# Fitting a nanobody to the helices of a TetR/AcrR regulator

The surface this nanobody covers is mostly helical, with exposed hydrophobic side chains set among arginines and acidic residues. It belongs to a TetR/AcrR family transcriptional regulator C-terminal domain-containing protein.

Target sequence: MEQKTDLRILRTYRSLNEAFTGLMEEKRFEDITVGELCERAMIRRTTFYKHFADKYEYFTFYIKEMRESFESSLAPDIAAYHADSYFISMGRELYNFISEHKKFVENMMESNMLSSLLDLLYDLIKRDLTELILDEYRRRGEKPKRADCEMTAAFYSGGLIYTMRWWQESGIDVTEEDFCAALNRLLGPALNGGIPGR

Starting nanobody: EVQLVESGGGLVQPGGSLRLSCAASGRREYIPLSGWFRQAPGKGRELVASIFSYRDRTYYPDSVEGRFTISRDNAKRMVYLQMNSLRAEDTAVYYCAAASLKGSGDYYEYWGQGTQVTVSS

This is the structural model for those sequences.
Amino acid sequence: MEQKTDLRILRTYRSLNEAFTGLMEEKRFEDITVGELCERAMIRRTTFYKHFADKYEYFTFYIKEMRESFESSLAPDIAAYHADSYFISMGRELYNFISEHKKFVENMMESNMLSSLLDLLYDLIKRDLTELILDEYRRRGEKPKRADCEMTAAFYSGGLIYTMRWWQESGIDVTEEDFCAALNRLLGPALNGGIPGR
Amino acid sequence: EVQLVESGGGLVQPGGSLRLSCAASGRREYIPLSGWFRQAPGKGRELVASIFSYRDRTYYPDSVEGRFTISRDNAKRMVYLQMNSLRAEDTAVYYCAAASLKGSGDYYEYWGQGTQVTVSS
């Protein structure tokens, strides 16, 4: 009995995430109901409410799960990145996600939870860039002000997220290679701990 | 392929404490559920703690509730089991296990080799 409880919870999460992904390919978040989500997932509403108070709490869970899954798909170890290579790799991953999940992204762009999604992505990228910029200084035996590293990270993270938003809204068709080349032209010394271009 | 390796087992007196560690290595994969199991000689394997990445929600059977604490450190790819107030009946091989969202959800997909814990005066 007890050892199956955690696996049942995991299966519930899988079923809900699959159902939600499918529904987001069909309609905006506002238009998805808990009943519809549960029906698609083949779970009872009472099971849903054991885990989540409403669809908004479920959305937060879904996005955090996506974020952690996305982090796991990056190169083998975040410590192997410099801040500039991380920035380009993250841009490439976001480009590929948008290209592979067009209907999901289209409906998400029109949803009332878009800003929550963008904030979560911004926070992830800013956190990682901050630590990578700090690591550049540490390798040189320097003691940078954390606030300066955070400001640089905030600038690049915000720029990336809103560049992706602009690109999606514009409908401009660009290859992955051209998109990454454009991002590469935006790299500056601050991202490398004050060292000009890598 | 994800690989799990336990450490920290050993001999301890009743009432003592021990901390087990589980290190993940190999292919990086998202692991929403981690657990510790134990198996005493001639008995089936039983869950003693589990932890979800979401909110670090934990679960413990009554036999260890209040004595064992599971925790994790995702940056280090580590899962821990703090065992306090150990009893002779806690003597077993302890296994670290993990389940992903890509599996069937009917079992833990990844297992370590086990580490022996012996509680004896």

All structures and binding effects described here are computed, not measured. Numbering runs sequentially along each chain rather than following an antibody scheme.

Initially, the binder's CDR1 loop reaches from target Asp6 and Leu10 to Glu65 and Ser72. CDR2 covers target Ile9, Tyr13 and Phe61, while CDR3 meets Leu7, Arg11 and Arg14. Each round makes substitutions in the template, meaning the best design so far.

## Around target Leu10

Round 1: What do A99M and L101E do in CDR3?

Prediction: The pair scores below the template. Binder Ala99 only grazes target Leu7 and Leu10, while binder Leu101 rests against Leu10 and Arg14. The variant cannot be placed reliably, but a charge beside the target's leucine may be costly, or methionine may crowd it.

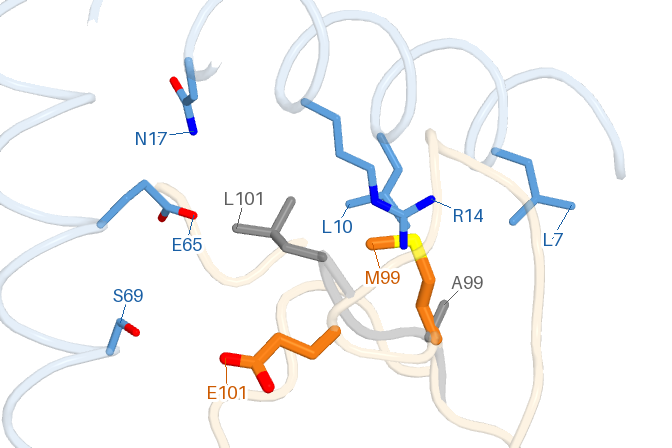
A99M and L101E overlaid near target Leu7, Leu10 and Arg14, with old side chains gray, new ones orange and target residues blue. Only one of the repeated predictions is pictured each time, with dashes for its possible hydrogen bonds; only those that persist from model to model count as bonds in the text.

Round 2: How about L33S in CDR1 with S100T in CDR3?

Prediction: The modelled interface deteriorates. Binder Leu33 lies against target Asp6 and Leu10, and binder Ser100 just brushes Leu10. The new contacts are uncertain, though a small, polar serine probably cannot replace leucine's nonpolar surface.

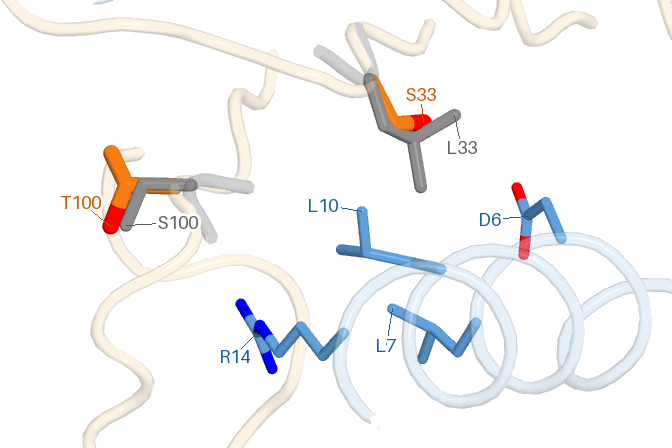
L33S and S100T overlaid near target Asp6, Leu10 and Arg14.

## The acidic patches

Round 3: What follows from R28D in CDR1 plus S104N and Y108P in CDR3?

Prediction: The trio underperforms in silico. In the template, Arg28 touches target Ser72, the Ser104 backbone hydrogen-bonds to target Arg14, and Tyr108 covers target Leu7 while hydrogen-bonding to Asp6. No dependable arrangement emerges. Proline lacks tyrosine's aromatic ring and hydroxyl, making it one plausible cause.

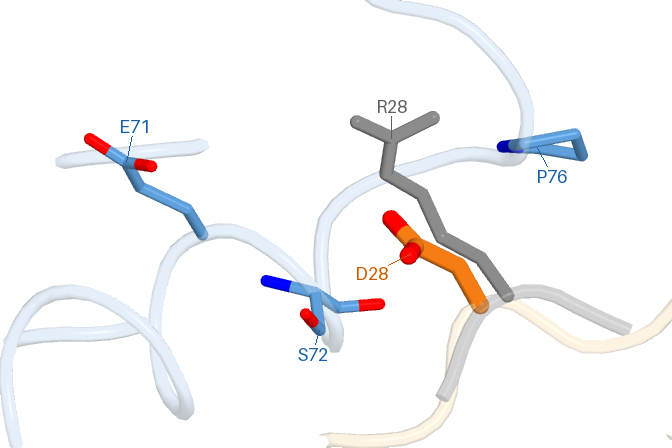
R28D overlaid near target Glu71, Ser72 and Pro76.

Round 4: How do S53D in CDR2 and S100V in CDR3 fare?

Prediction: They are predicted to diminish binding. Binder Ser53 hydrogen-bonds to target Glu68, whereas binder Ser100 makes little contact. The variant's position is unresolved, but aspartate could turn that bond into repulsion between acids.

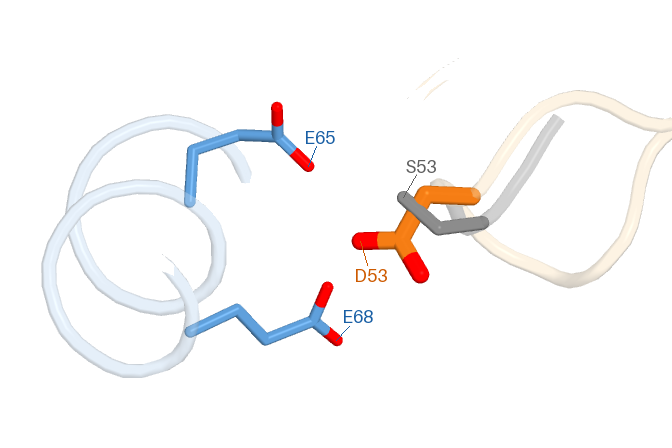
S53D overlaid near target Glu65 and Glu68.

## The helix from target Asp6 to Arg14

Round 5: What does G103I alone do in CDR3?

Prediction: It scores below the template. Binder Gly103 hydrogen-bonds through its backbone to target Arg14. Isoleucine branches close to the backbone and may distort the loop, although there is no trustworthy model to confirm this.

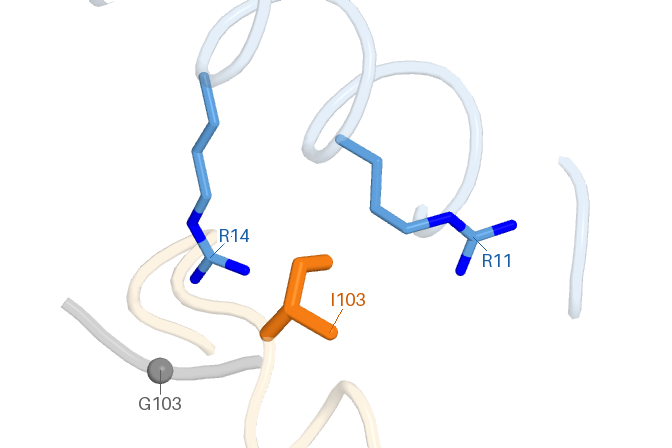
G103I overlaid near target Arg11 and Arg14.

Round 6: What if S50D in CDR2 joins S100H and L101V in CDR3?

Prediction: The modelled interface deteriorates. Binder Ser50 hydrogen-bonds to target Asp6, so aspartate could bring like charges together. Near target Leu10, histidine adds bulk and valine has less reach than leucine. With the new geometry uncertain, any of these could matter.

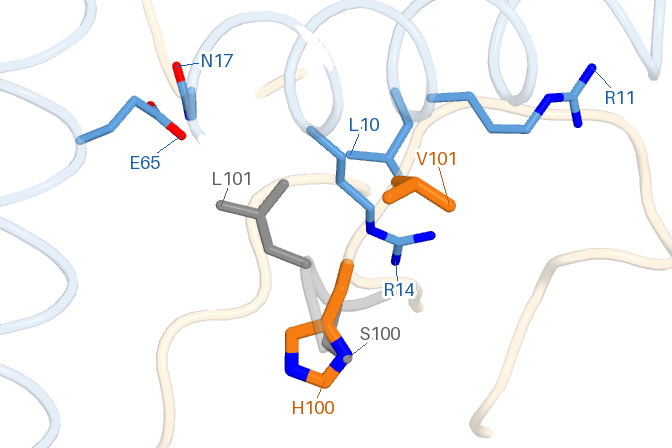
S100H and L101V overlaid near target Leu10 and Arg14.

Round 7: What comes of F52Y in CDR2 with D106Q and Y107W in CDR3?

Prediction: This variant underperforms in silico. Binder Phe52 nestles among target Asp6, Ile9, Leu10 and Tyr13, binder Asp106 forms a salt bridge with Arg11, and binder Tyr107 skims Leu7. The new contacts are unknown, but burying a hydroxyl or removing the charge may be unfavorable.

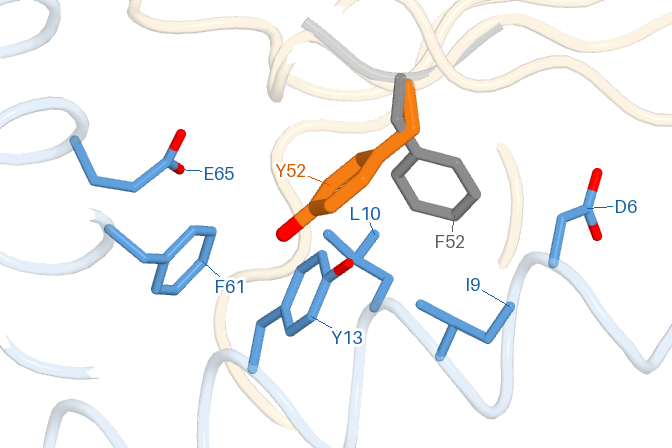
F52Y overlaid near target Asp6, Ile9, Leu10 and Tyr13.

Round 8: How does the CDR3 charge reversal K102D play out?

Prediction: It is expected to diminish binding. Binder Lys102 hardly reaches target Arg14. An acid near that arginine might seem attractive, yet the variant finds no convincing placement, and the contacts do not explain why.

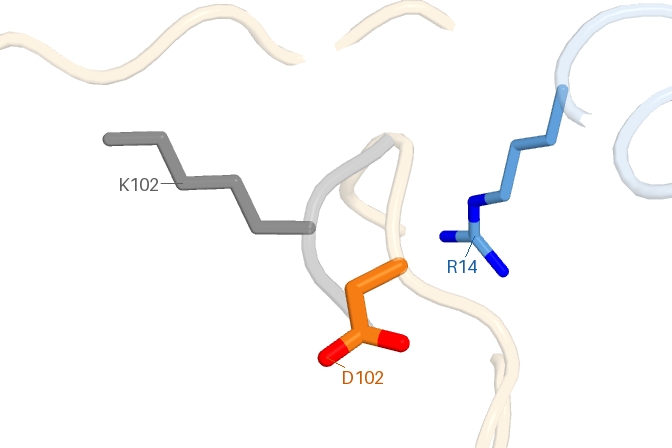
K102D overlaid near target Arg14.

Round 9: What about S104G, D106T and Y107I, all in CDR3?

Prediction: Together they score below the template. The original residues supply, respectively, a backbone hydrogen bond to target Arg14, the salt bridge to Arg11 and a glancing contact with Leu7. The altered loop's fit is unclear. Lost charge or glycine's added flexibility might contribute.

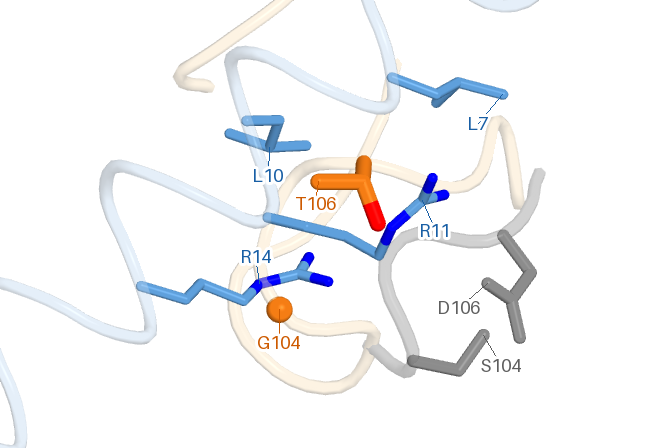
S104G and D106T overlaid near target Arg11 and Arg14.

Round 10: What happens with P32R in CDR1 and S100N and G103D in CDR3?

Prediction: The design underperforms in silico. Binder Pro32 leans on target Leu10, with binder Ser100 at the margin, and binder Gly103 bonds to Arg14. No reliable complex results. Arginine may suit the hydrophobic spot poorly, though its effect is not isolated.

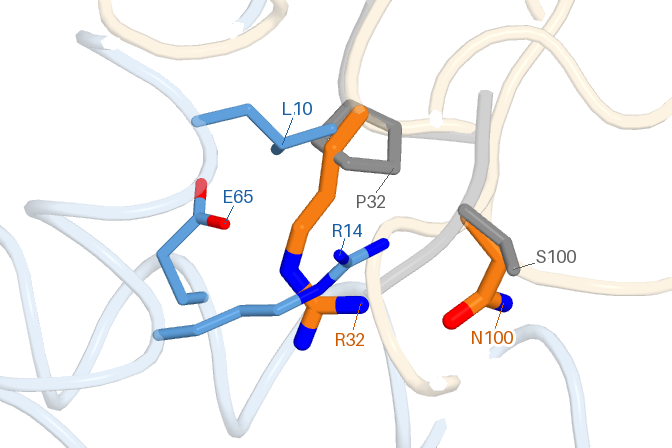
P32R and S100N overlaid near target Leu10, Arg14 and Glu65.

## CDR1 and the edge near target Ser72

Round 11: What do the CDR1 neighbors E29V and Y30H change?

Prediction: The modelled interface improves, and this becomes the template. Binder Val29, like the glutamate before it, only brushes target Ser72. Binder His30 keeps tyrosine's hydrogen bond to target Glu65 and its packing against Glu68, but gives up packing against Glu65 and Ser69.

The nanobody also shifts. Its Tyr54 gains contact with target Tyr13 and a hydrogen bond to Glu65, and its Arg55 reaches Ile9. Meanwhile, binder Ser50 leaves Asp6 and binder Phe52 leaves Leu10. Removing a negative charge near an acidic surface may help, as may the smaller ring, but the two effects cannot be separated.

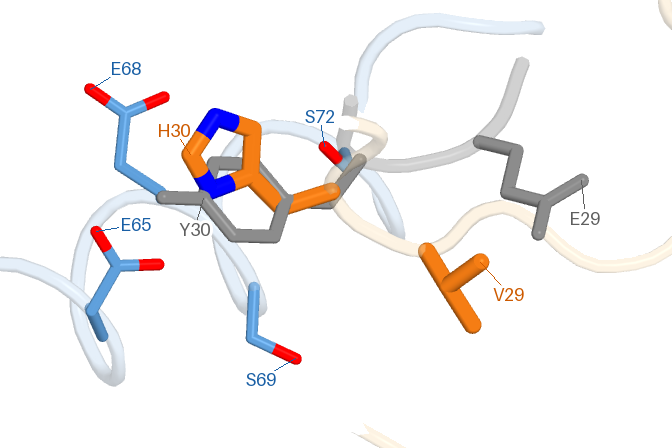
E29V and Y30H beside target Glu65, Glu68, Ser69 and Ser72.

Round 12: How do R28F and L33R in CDR1 combine with F52Y in CDR2?

Prediction: They score far below the template. There, Arg28 lies along target Ser72, Ala75 and Pro76, Leu33 covers target Leu7 and Leu10, and Phe52 meets target Asp6 and Ile9. The variant's placement is doubtful, but forcing arginine's charge against leucines is a plausible penalty.

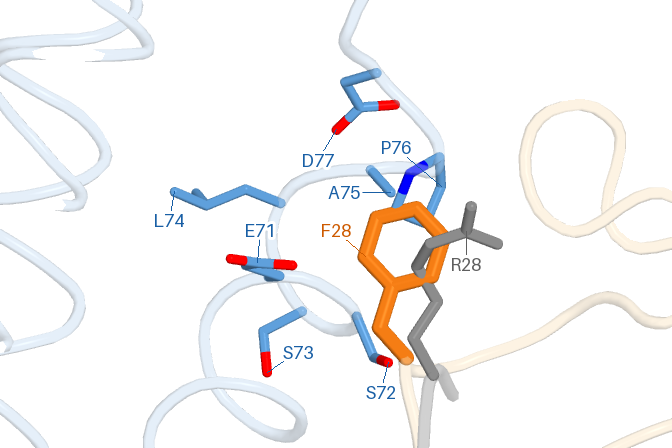
R28F overlaid near target Ser72, Ala75 and Pro76.

## CDR2 and CDR3 along the N-terminal helix

Round 13: What is the effect of D106Q, Y107Q and E109W in CDR3?

Prediction: They are predicted to diminish binding sharply. The template's Asp106 and Glu109 form salt bridges with target Arg11 and Arg14, respectively, and its Tyr107 backbone bonds to Arg14. The replacements cannot be located with confidence, but removing both acids probably leaves those arginines poorly matched.

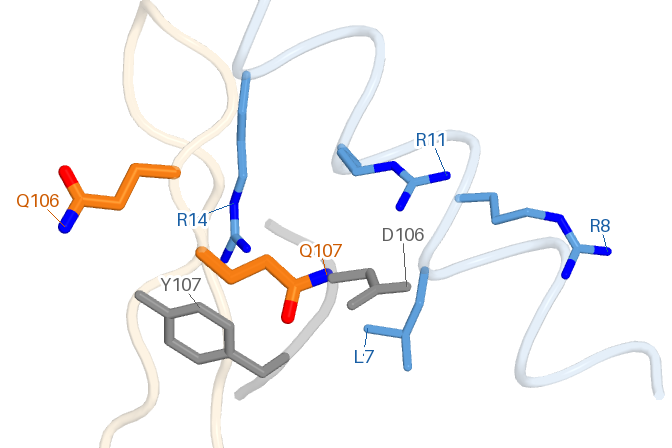
D106Q and Y107Q overlaid near target Leu7, Arg11 and Arg14.

Round 14: Where do R57K and Y59I in CDR2, plus G103Q in CDR3, lead?

Prediction: The combination outperforms the template in silico and is carried forward. Binder Arg57's salt bridge to target Asp6 disappears, with lysine merely grazing Ile9. Binder position 59 moves from target Gln3 to Thr5 and Asp6. Binder Gln103 preserves the backbone bond to Arg14, so that bond does not require glycine.

As the nanobody shifts, its Ser50 regains packing and a hydrogen bond with target Asp6, and its His30 settles against Glu65. Binder Leu33 loses Leu7, and binder Tyr54 loses Tyr13 and its bond to Glu65. The benefit may come from this overall reseating.

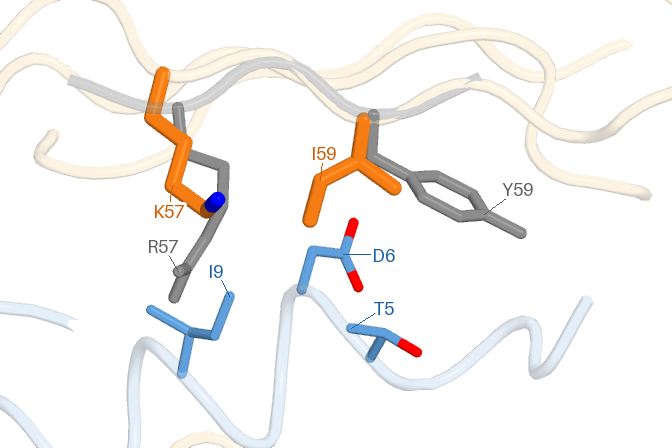
R57K and Y59I near target Thr5, Asp6 and Ile9, with the old binder laid onto the new pose.

## Between target Leu10 and Phe61

Round 15: What does P32F alone do in CDR1?

Prediction: It is predicted to boost binding and joins the template. Proline touches only target Leu10, whereas phenylalanine also reaches Tyr13 and Phe61, suggesting that its larger, aromatic ring fills this hydrophobic patch better.

Binder Arg28, Tyr54 and Ala99 gain contacts with target Ser72, Tyr13 and Leu10, respectively. In exchange, binder Phe52 gives up Leu10 and Tyr13, and binder Ser50 loses its hydrogen bond to Asp6.

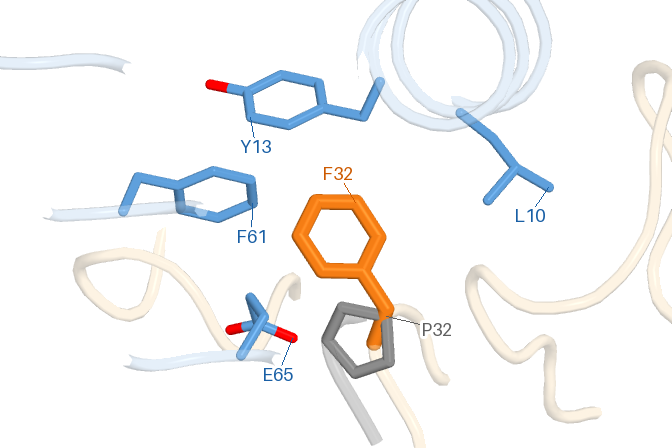
P32F beside target Leu10, Tyr13 and Phe61.

## What this surface wants

The best design carries E29V, Y30H, P32F, R57K, Y59I and G103Q. It scores far above the starting nanobody, and its interface is predicted with confidence.

Final sequence: EVQLVESGGGLVQPGGSLRLSCAASGRRVHIFLSGWFRQAPGKGRELVASIFSYRDKTIYPDSVEGRFTISRDNAKRMVYLQMNSLRAEDTAVYYCAAASLKQSGDYYEYWGQGTQVTVSS

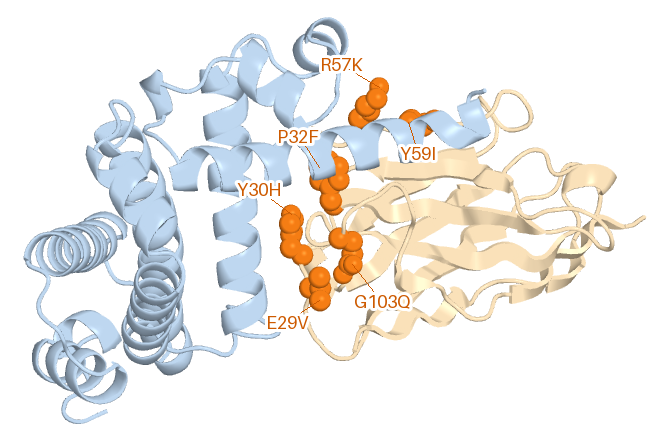
The whole final complex, with the target pale blue, the binder pale orange and side chains that differ from the start as orange spheres.

The predictions favor hydrophobic cover for target Ile9, Leu10, Tyr13 and Phe61, supplied by binder Phe32, Leu33, Phe52, Tyr54 and Leu101. Of the retained substitutions, only P32F shows its benefit in isolation.

Around that core, they favor matched polar partners. Binder His30 and Tyr108 hydrogen-bond to target Glu65 and Asp6, and binder Arg55 pairs with target Glu57. In CDR3, acidic Asp106 lies against target Arg11, while Glu109 and the loop's backbone hold target Arg14.

They disfavor charges at binder positions 32, 33 and 101, acids at 50 and 53 facing the target's own acids, and removal of the CDR3 acids, although these lessons are inferred from combined substitutions. G103I and K102D each underperform alone, so even CDR3 side chains that make little contact call for care.